The target is an unannotated protein from an Actinomycetes bacterium, possibly a single domain of it. Its site combines a helix rich in alanine, a neighbouring strand and several nearby charged residues.

Target sequence: MELEGTATVEQLIARYAHAIDDRRFDDAGRLFATDARLVVGRHTFDGRDAIVATMLAAAASSEPGKHICTNIDAEVDGMHATVASDFVMIASNRTVSSAGRYLDQLICTNGRWQFQQRQIVVTIK

Starting 64-residue minibinder: MRSKEQEEQLEEIKKYAKKLSKKQLRTVLPGYAFQLAPIDVEKMSIEELQEMFLKMAEAAMEKQ

Co-folded model of the target and the binder:
């Protein structure tokens, strides 16, 4: 219900974007299952701690900005869901720095949705 | 000169460098090794990998 409450798929997507933009990477990591996987291009990061570490590394080398997530197409099947959504990254100079798609596999445990896998597909750079 | 936010991020990076396995560190470092020079991450000890992760993050912050 509080900060850890991700009762809906849309809440999970929003909390991820806010956490990344605010550079609250421990909070972003908690949105992933402990054994989750992040896929970016050809790179795969296994486990919550590796996922947080790669977020920290990306933040050290990137301009801060804002992720706008939309076009959320979710299919829920019991305690599992698949989601395709779009993102646009607005850089601090108000330009679009990237855009693409998230392809997510979600799991619900004790009423809380988490990422079991997130694939980030950048289509515009 | 690093900001307070950047110093806090470096402390988190140090924390996570200590938590990661050797295999995980090899997956997290891919872009940094290319930027500095070809480095054979498979030959590096876990301590060398941890130090490189931290140094690459520091270098990236200085470029911003």
């Amino acid at each position: 219900m509080e900060l850890e409450g991700t009762a809906t798929v849309e809440q999970l997507i929003a909390r991820y974007a806010h956490a990344i933009d605010d550079r609250r990477f421990d909070d972003a990591g908690r949105l992933f299952a402990t054994d989750a996987r992040l896929v970016v291009g050809r790179h795969t990061f296994d486990g919550r701690d590796a996922i947080v570490a790669t977020m920290l590394a990306a933040a050290a080398s990137s301009e801060p900005g804002k992720h706008i997530c939309t076009n959320i197409d979710a299919e829920v099947d019991g305690m599992h869901a698949t989601v395709a959504s779009d993102f646009v990254m607005i850089a601090s100079n108000r330009t679009v720095s990237s855009a693409g798609r998230y392809l997510d596999q979600l799991i619900c445990t004790n009423g809380r949705w988490q990422f079991q896998q997130r694939q980030i597909v950048v289509t515009i750079k | 000169m690093r900001s307070k936010e950047q110093e806090e991020q470096l402390e988190e990076i140090k924390k996570y460098a200590k938590k990661l396995s050797k295999k995980q560190l090899r997956t997290v470092l891919p872009g940094y090794a290319f930027q500095l020079a070809p480095i054979d991450v498979e030959k590096m000890s876990i301590e060398e990998l941890q130090e490189m992760f931290l140094k690459m993050a520091e270098a990236a912050m200085e470029k911003q």

All structures and binding effects described here are computed, not measured. Each variant is built on the incumbent, the best design so far, and compared with it.

## Positions 16, 28 and 32

If valine in place of Tyr16, tyrosine in place of Val28 and phenylalanine in place of Tyr32 are introduced into the binder, predicted binding weakens. No reliable pose emerges. The changes remove the hydroxyls of two tyrosines that hydrogen bond to target Asp26 and the Ala57 backbone, and add bulk against target Phe45 and Ala53. Their effects cannot be separated.

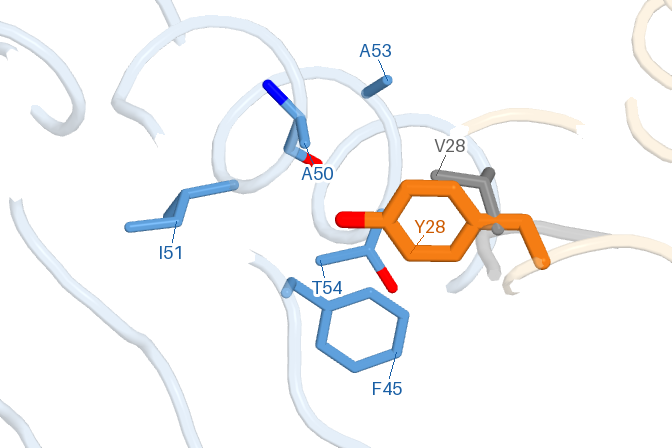
Tyrosine (orange) in place of Val28 (gray), laid onto the incumbent's pose near target Phe45, Ala50, Ala53 and Thr54 (blue). The close-ups each come from a single predicted structure, whose polar contacts are dashed; the description keeps to bonds found in a majority of the models.

## Positions 28, 51 and 61

The variant with proline in place of Val28, lysine in place of Glu51 and isoleucine in place of Met61 is predicted to reduce affinity. Its placement is uncertain. In the incumbent, Met61 touches target Ala60, while Glu51 has no steady contact. Proline may disturb the helix that holds Val28 against target Phe45, but it is not tested alone.

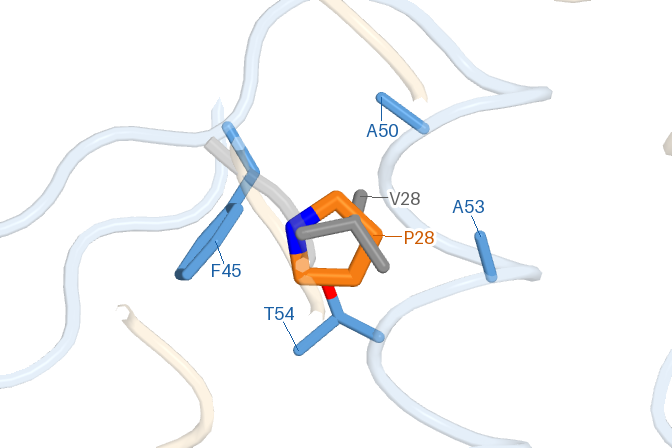
Proline in place of Val28, with target Phe45, Ala50, Ala53 and Thr54.

## Position 30

Incorporating tyrosine in place of Pro30 is expected to boost affinity greatly, and this variant becomes the incumbent. Proline only grazes target His43, whereas tyrosine lies against it. Binder Lys19 also gains packing on target Asp49, though Leu20 loses target Ala53. The ring's reach probably helps, as may removing a proline from a helix.

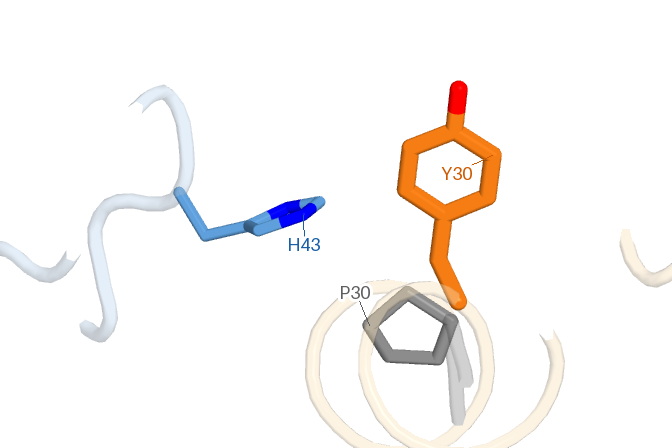
Tyrosine in place of Pro30, beside target His43.

## Position 16

For binding to the target, lysine in place of Tyr16 is predicted to be strongly detrimental. The complex has no dependable pose. Tyrosine hydrogen bonds to target Asp26 and packs against Asp26, Asp49, Val52 and Leu56. Lysine might seem suited to the two aspartates, but a flexible charged chain apparently cannot replace a broad ring with a well-placed hydroxyl.

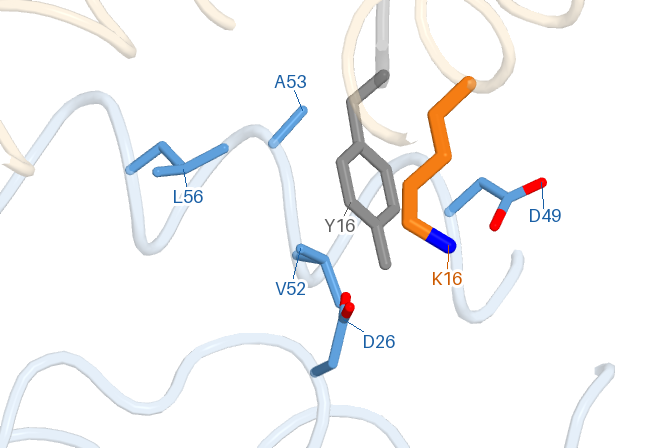
Lysine in place of Tyr16, among target Asp26, Asp49, Val52, Ala53 and Leu56.

## Position 20

If aspartate is introduced in place of Leu20, modelled binding weakens sharply. The pose again becomes uncertain. Leucine reaches from a binder loop to rest on target Asp49 and Ala50. Aspartate probably gives up that nonpolar cover while bringing a negative charge next to another.

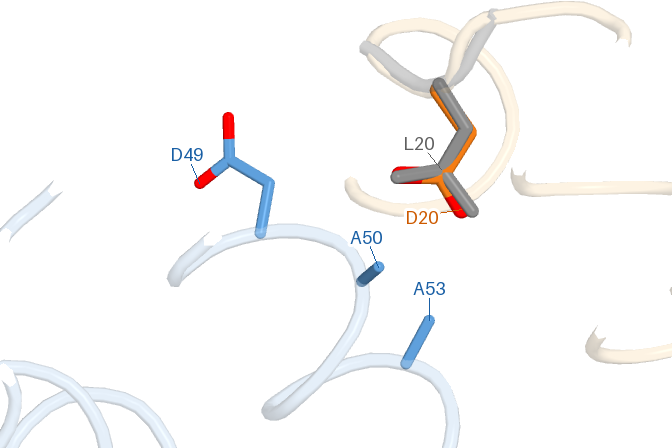
Aspartate in place of Leu20, laid onto the incumbent's pose by target Asp49, Ala50 and Ala53.

## Position 31

Alanine in place of Gly31 is a predicted affinity-enhancing change, and it is carried forward. Glycine hardly reaches target His43, but the added methyl group meets both His43 and Phe45. Binder Val28 gains contact with target Phe45, and Tyr32 with target Ala58. Alanine likely fills a small gap while steadying the binder's second helix.

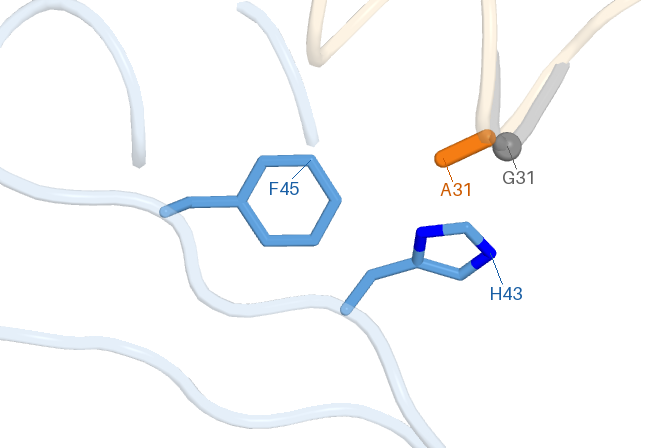
Alanine in place of Gly31, with target His43 and Phe45.

## Positions 20, 34 and 64

Incorporating phenylalanine in place of Leu20, tryptophan in place of Phe34 and isoleucine in place of Gln64 is expected to reduce affinity greatly. No convincing pose is found. Phe34 has no steady target contact, but Leu20 covers target Asp49 and Ala50, and Gln64 hydrogen bonds to the backbone of target Ala60 and Ser62. Crowding at position 20 or lost polar contacts at 64 could each contribute.

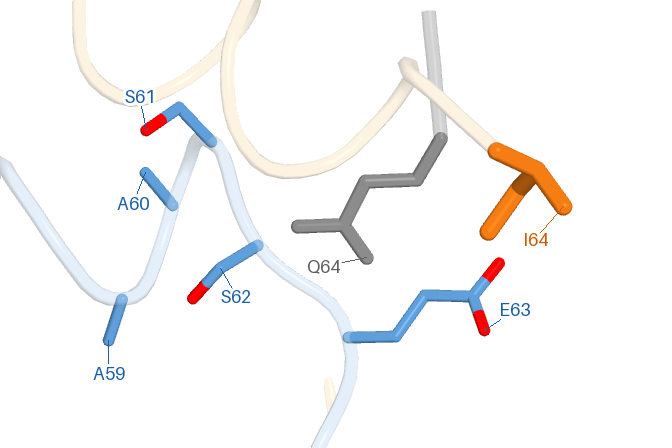
Isoleucine in place of Gln64, laid onto the incumbent's pose along target Ala59 to Glu63.

## Position 57

Valine in place of the binder's Ala57 is predicted to be strongly detrimental. The alanine only brushes target Ala60. Valine gains contact with target Ala57, but the binder's Ala60 loses its packing on target Ala60. The branched side chain may prop apart two closely fitted helices.

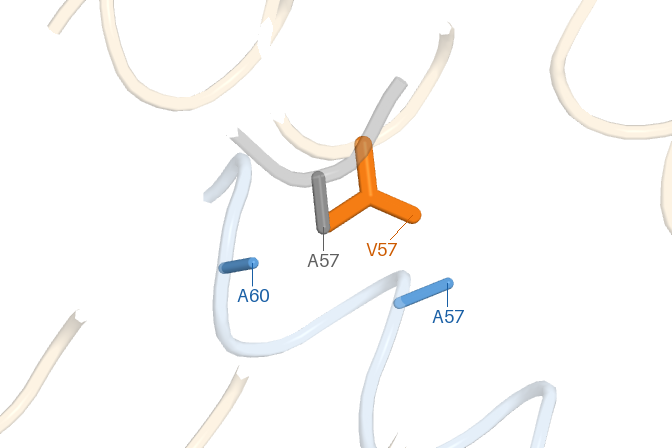
Valine in place of binder Ala57, facing target Ala57 and Ala60.

## Position 19

If arginine is introduced in place of Lys19, predicted binding weakens markedly. Both residues pack on target Asp49, and arginine adds a salt bridge to it. However, binder Glu12 loses target Leu56, and Met61 loses target Ala60. Accommodating arginine may shift the binder enough to cost more than the bridge returns.

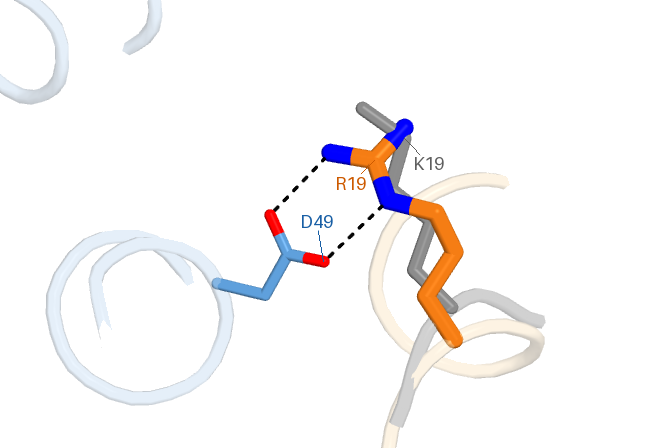
Arginine in place of Lys19, beside target Asp49.

## Position 9

Isoleucine in place of Gln9 enhances computed affinity, giving a new incumbent. Glutamine skims target Arg23, Phe25, Leu56 and Ala59, whereas isoleucine settles on Ala59. Binder Glu5 also gains a salt bridge to target Arg23. A nonpolar side chain seems the better match for this largely hydrophobic patch.

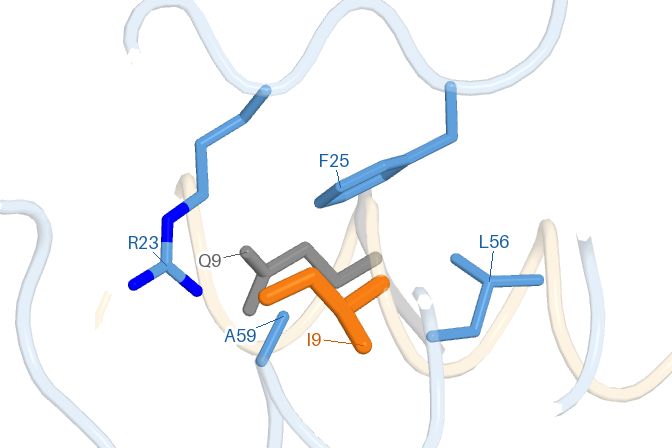
Isoleucine in place of Gln9, near target Arg23, Phe25, Leu56 and Ala59.

## Position 12

Incorporating aspartate in place of Glu12 is expected to leave affinity about the same, so the incumbent stays. The shorter side chain keeps contact with target Leu56 and no longer sits close to the like charge of Asp26. Easing that apparent repulsion brings no clear benefit.

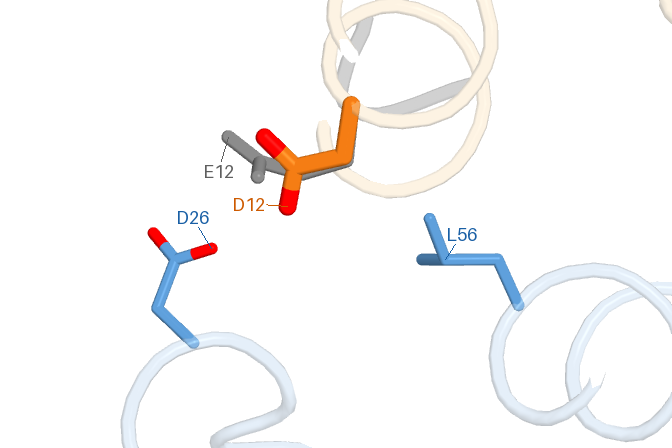
Aspartate in place of Glu12, with target Asp26 and Leu56.

## Positions 16, 28 and 32

Histidine in place of Tyr16, lysine in place of Val28 and isoleucine in place of Tyr32 are together predicted to be strongly detrimental. The binder cannot be placed reliably. Tyr16's central contacts are at stake, as are Val28's packing on target Phe45 and Tyr32's hydrogen bond, now to the target Thr54 backbone. The result fits a need for tyrosine at 16, without isolating it.

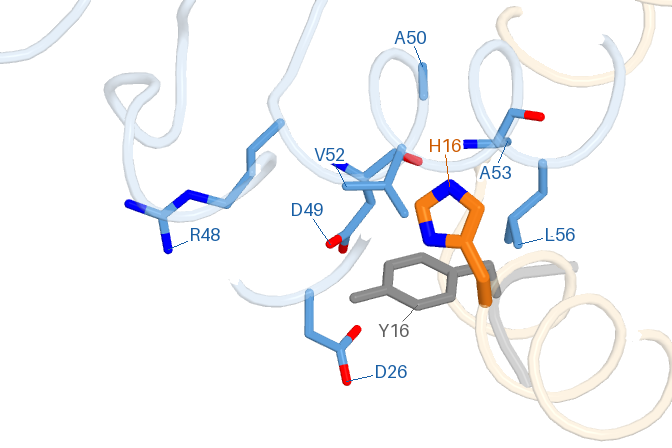
Histidine in place of Tyr16, laid onto the incumbent's pose near target Asp26, Asp49, Val52 and Leu56.

## Positions 9, 12 and 64

If alanine in place of Ile9, isoleucine in place of Glu12 and tryptophan in place of Gln64 are introduced, modelled binding weakens greatly. The pose shifts. Ala9 has no steady contact, Ile12 rests on target Asp26 instead of Leu56, and Trp64 lies on target Arg23 and Phe25, away from the helix end that glutamine holds.

Binder Val28 and Tyr30 gain packing, but the salt bridges from Glu5 to target Arg23 and Lys15 to target Asp26 disappear, as does Tyr16's contact with target Leu56. The new contacts apparently do not compensate for loosening the first helix.

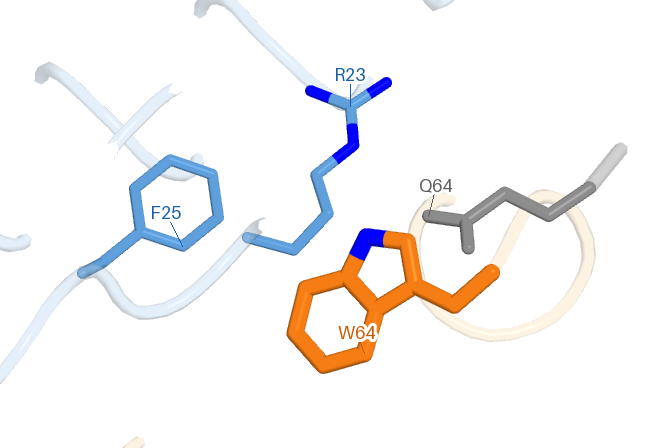
Tryptophan in place of Gln64 near target Arg23 and Phe25, with the incumbent laid onto the new pose.

## Position 27

Serine in place of Thr27 is predicted to be an affinity-neutral change, and it is not kept. Serine still touches target Phe45. Binder Val28 loses its contact with that ring, while Glu5 gains one with target Pro64. Threonine's methyl group seems dispensable.

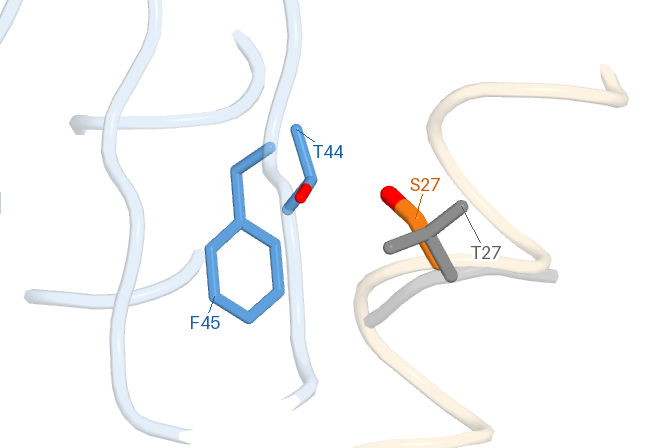
Serine in place of Thr27, by target Thr44 and Phe45.

## Positions 32, 42 and 56

Incorporating histidine in place of Tyr32, aspartate in place of Glu42 and phenylalanine in place of Met56 is expected to boost affinity, and all three are kept. Histidine retains the hydrogen bond to the target Thr54 backbone, adds one to its side chain, and packs on target Ala57 and Ala58. Phe56 reaches target Ala57, where methionine has no steady contact. Position 42 stays clear of the target. The two rings are plausible contributors, but neither is tested alone.

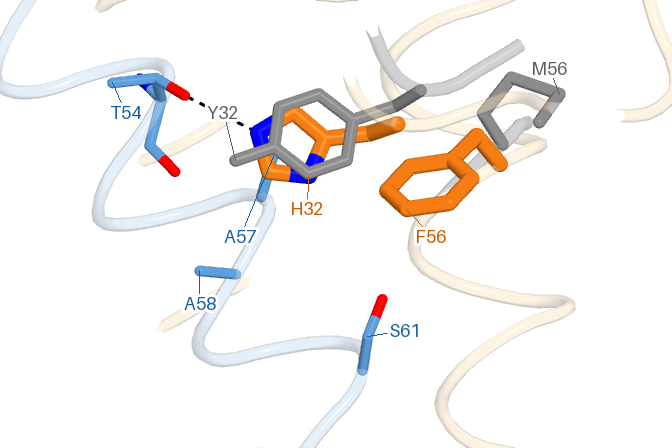
Histidine in place of Tyr32 and phenylalanine in place of Met56, with target Thr54, Ala57, Ala58 and Ser61.

## Position 57

In this new background, valine in place of the binder's Ala57 is predicted to be strongly detrimental. Like alanine, it scarcely touches target Ala60. Meanwhile binder Phe56 loses target Ala57, and binder Ala60 again loses target Ala60. Both valine variants cost neighbouring contacts, suggesting that this position needs to stay small.

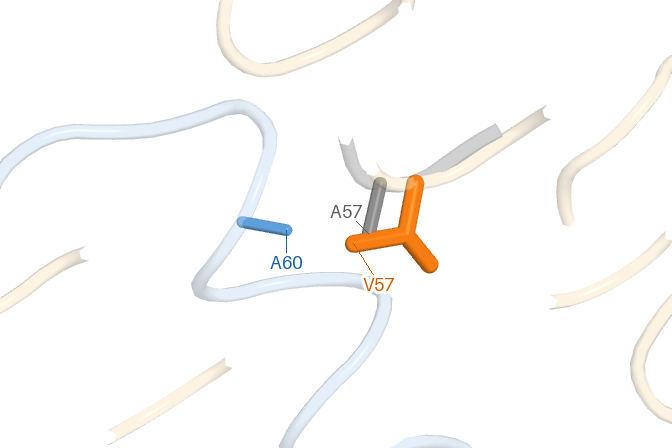
Valine in place of binder Ala57, near target Ala60.

## What the target wants

The best design carries Ile9, Tyr30, Ala31, His32, Asp42 and Phe56. It has a confidently modelled interface and is predicted to bind far better than the start.

Final sequence: MRSKEQEEILEEIKKYAKKLSKKQLRTVLYAHAFQLAPIDVDKMSIEELQEMFLKFAEAAMEKQ

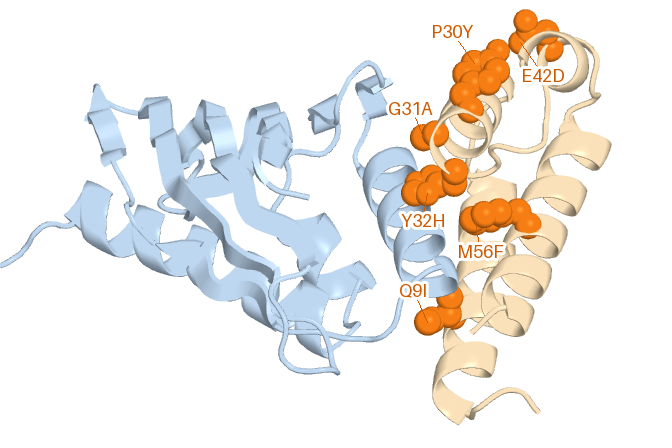
The final complex, with the target pale blue, the binder pale orange and side chains that differ from the start as orange spheres.

On the binder's first helix and the following loop, the predictions favor Tyr16 spanning target Asp26, Asp49, Val52 and Leu56. Around it sit nonpolar Ile9, Ile13 and Leu20, with Lys15 paired to target Asp26 and Lys19 resting on target Asp49.

On the second helix, they favor compact side chains at 27, 28 and 31 against target Phe45, with Gln24 bonding to the target Asp46 backbone. Tyrosine is preferred to proline at 30, although its contact with target His43 is not steady in the final model. His32 supplies hydrogen bonds to target Thr54.

Over the target's alanines, the favored design lays Phe53, Phe56 and Met61, keeps its own Ala57 and Ala60 small, and ends with polar Gln64. Aspartate at 12 and serine at 27 are tolerated. The predictions argue against replacing Tyr16, putting an acid at 20, branching at 57, or using arginine at 19, where a new salt bridge comes with lost packing elsewhere.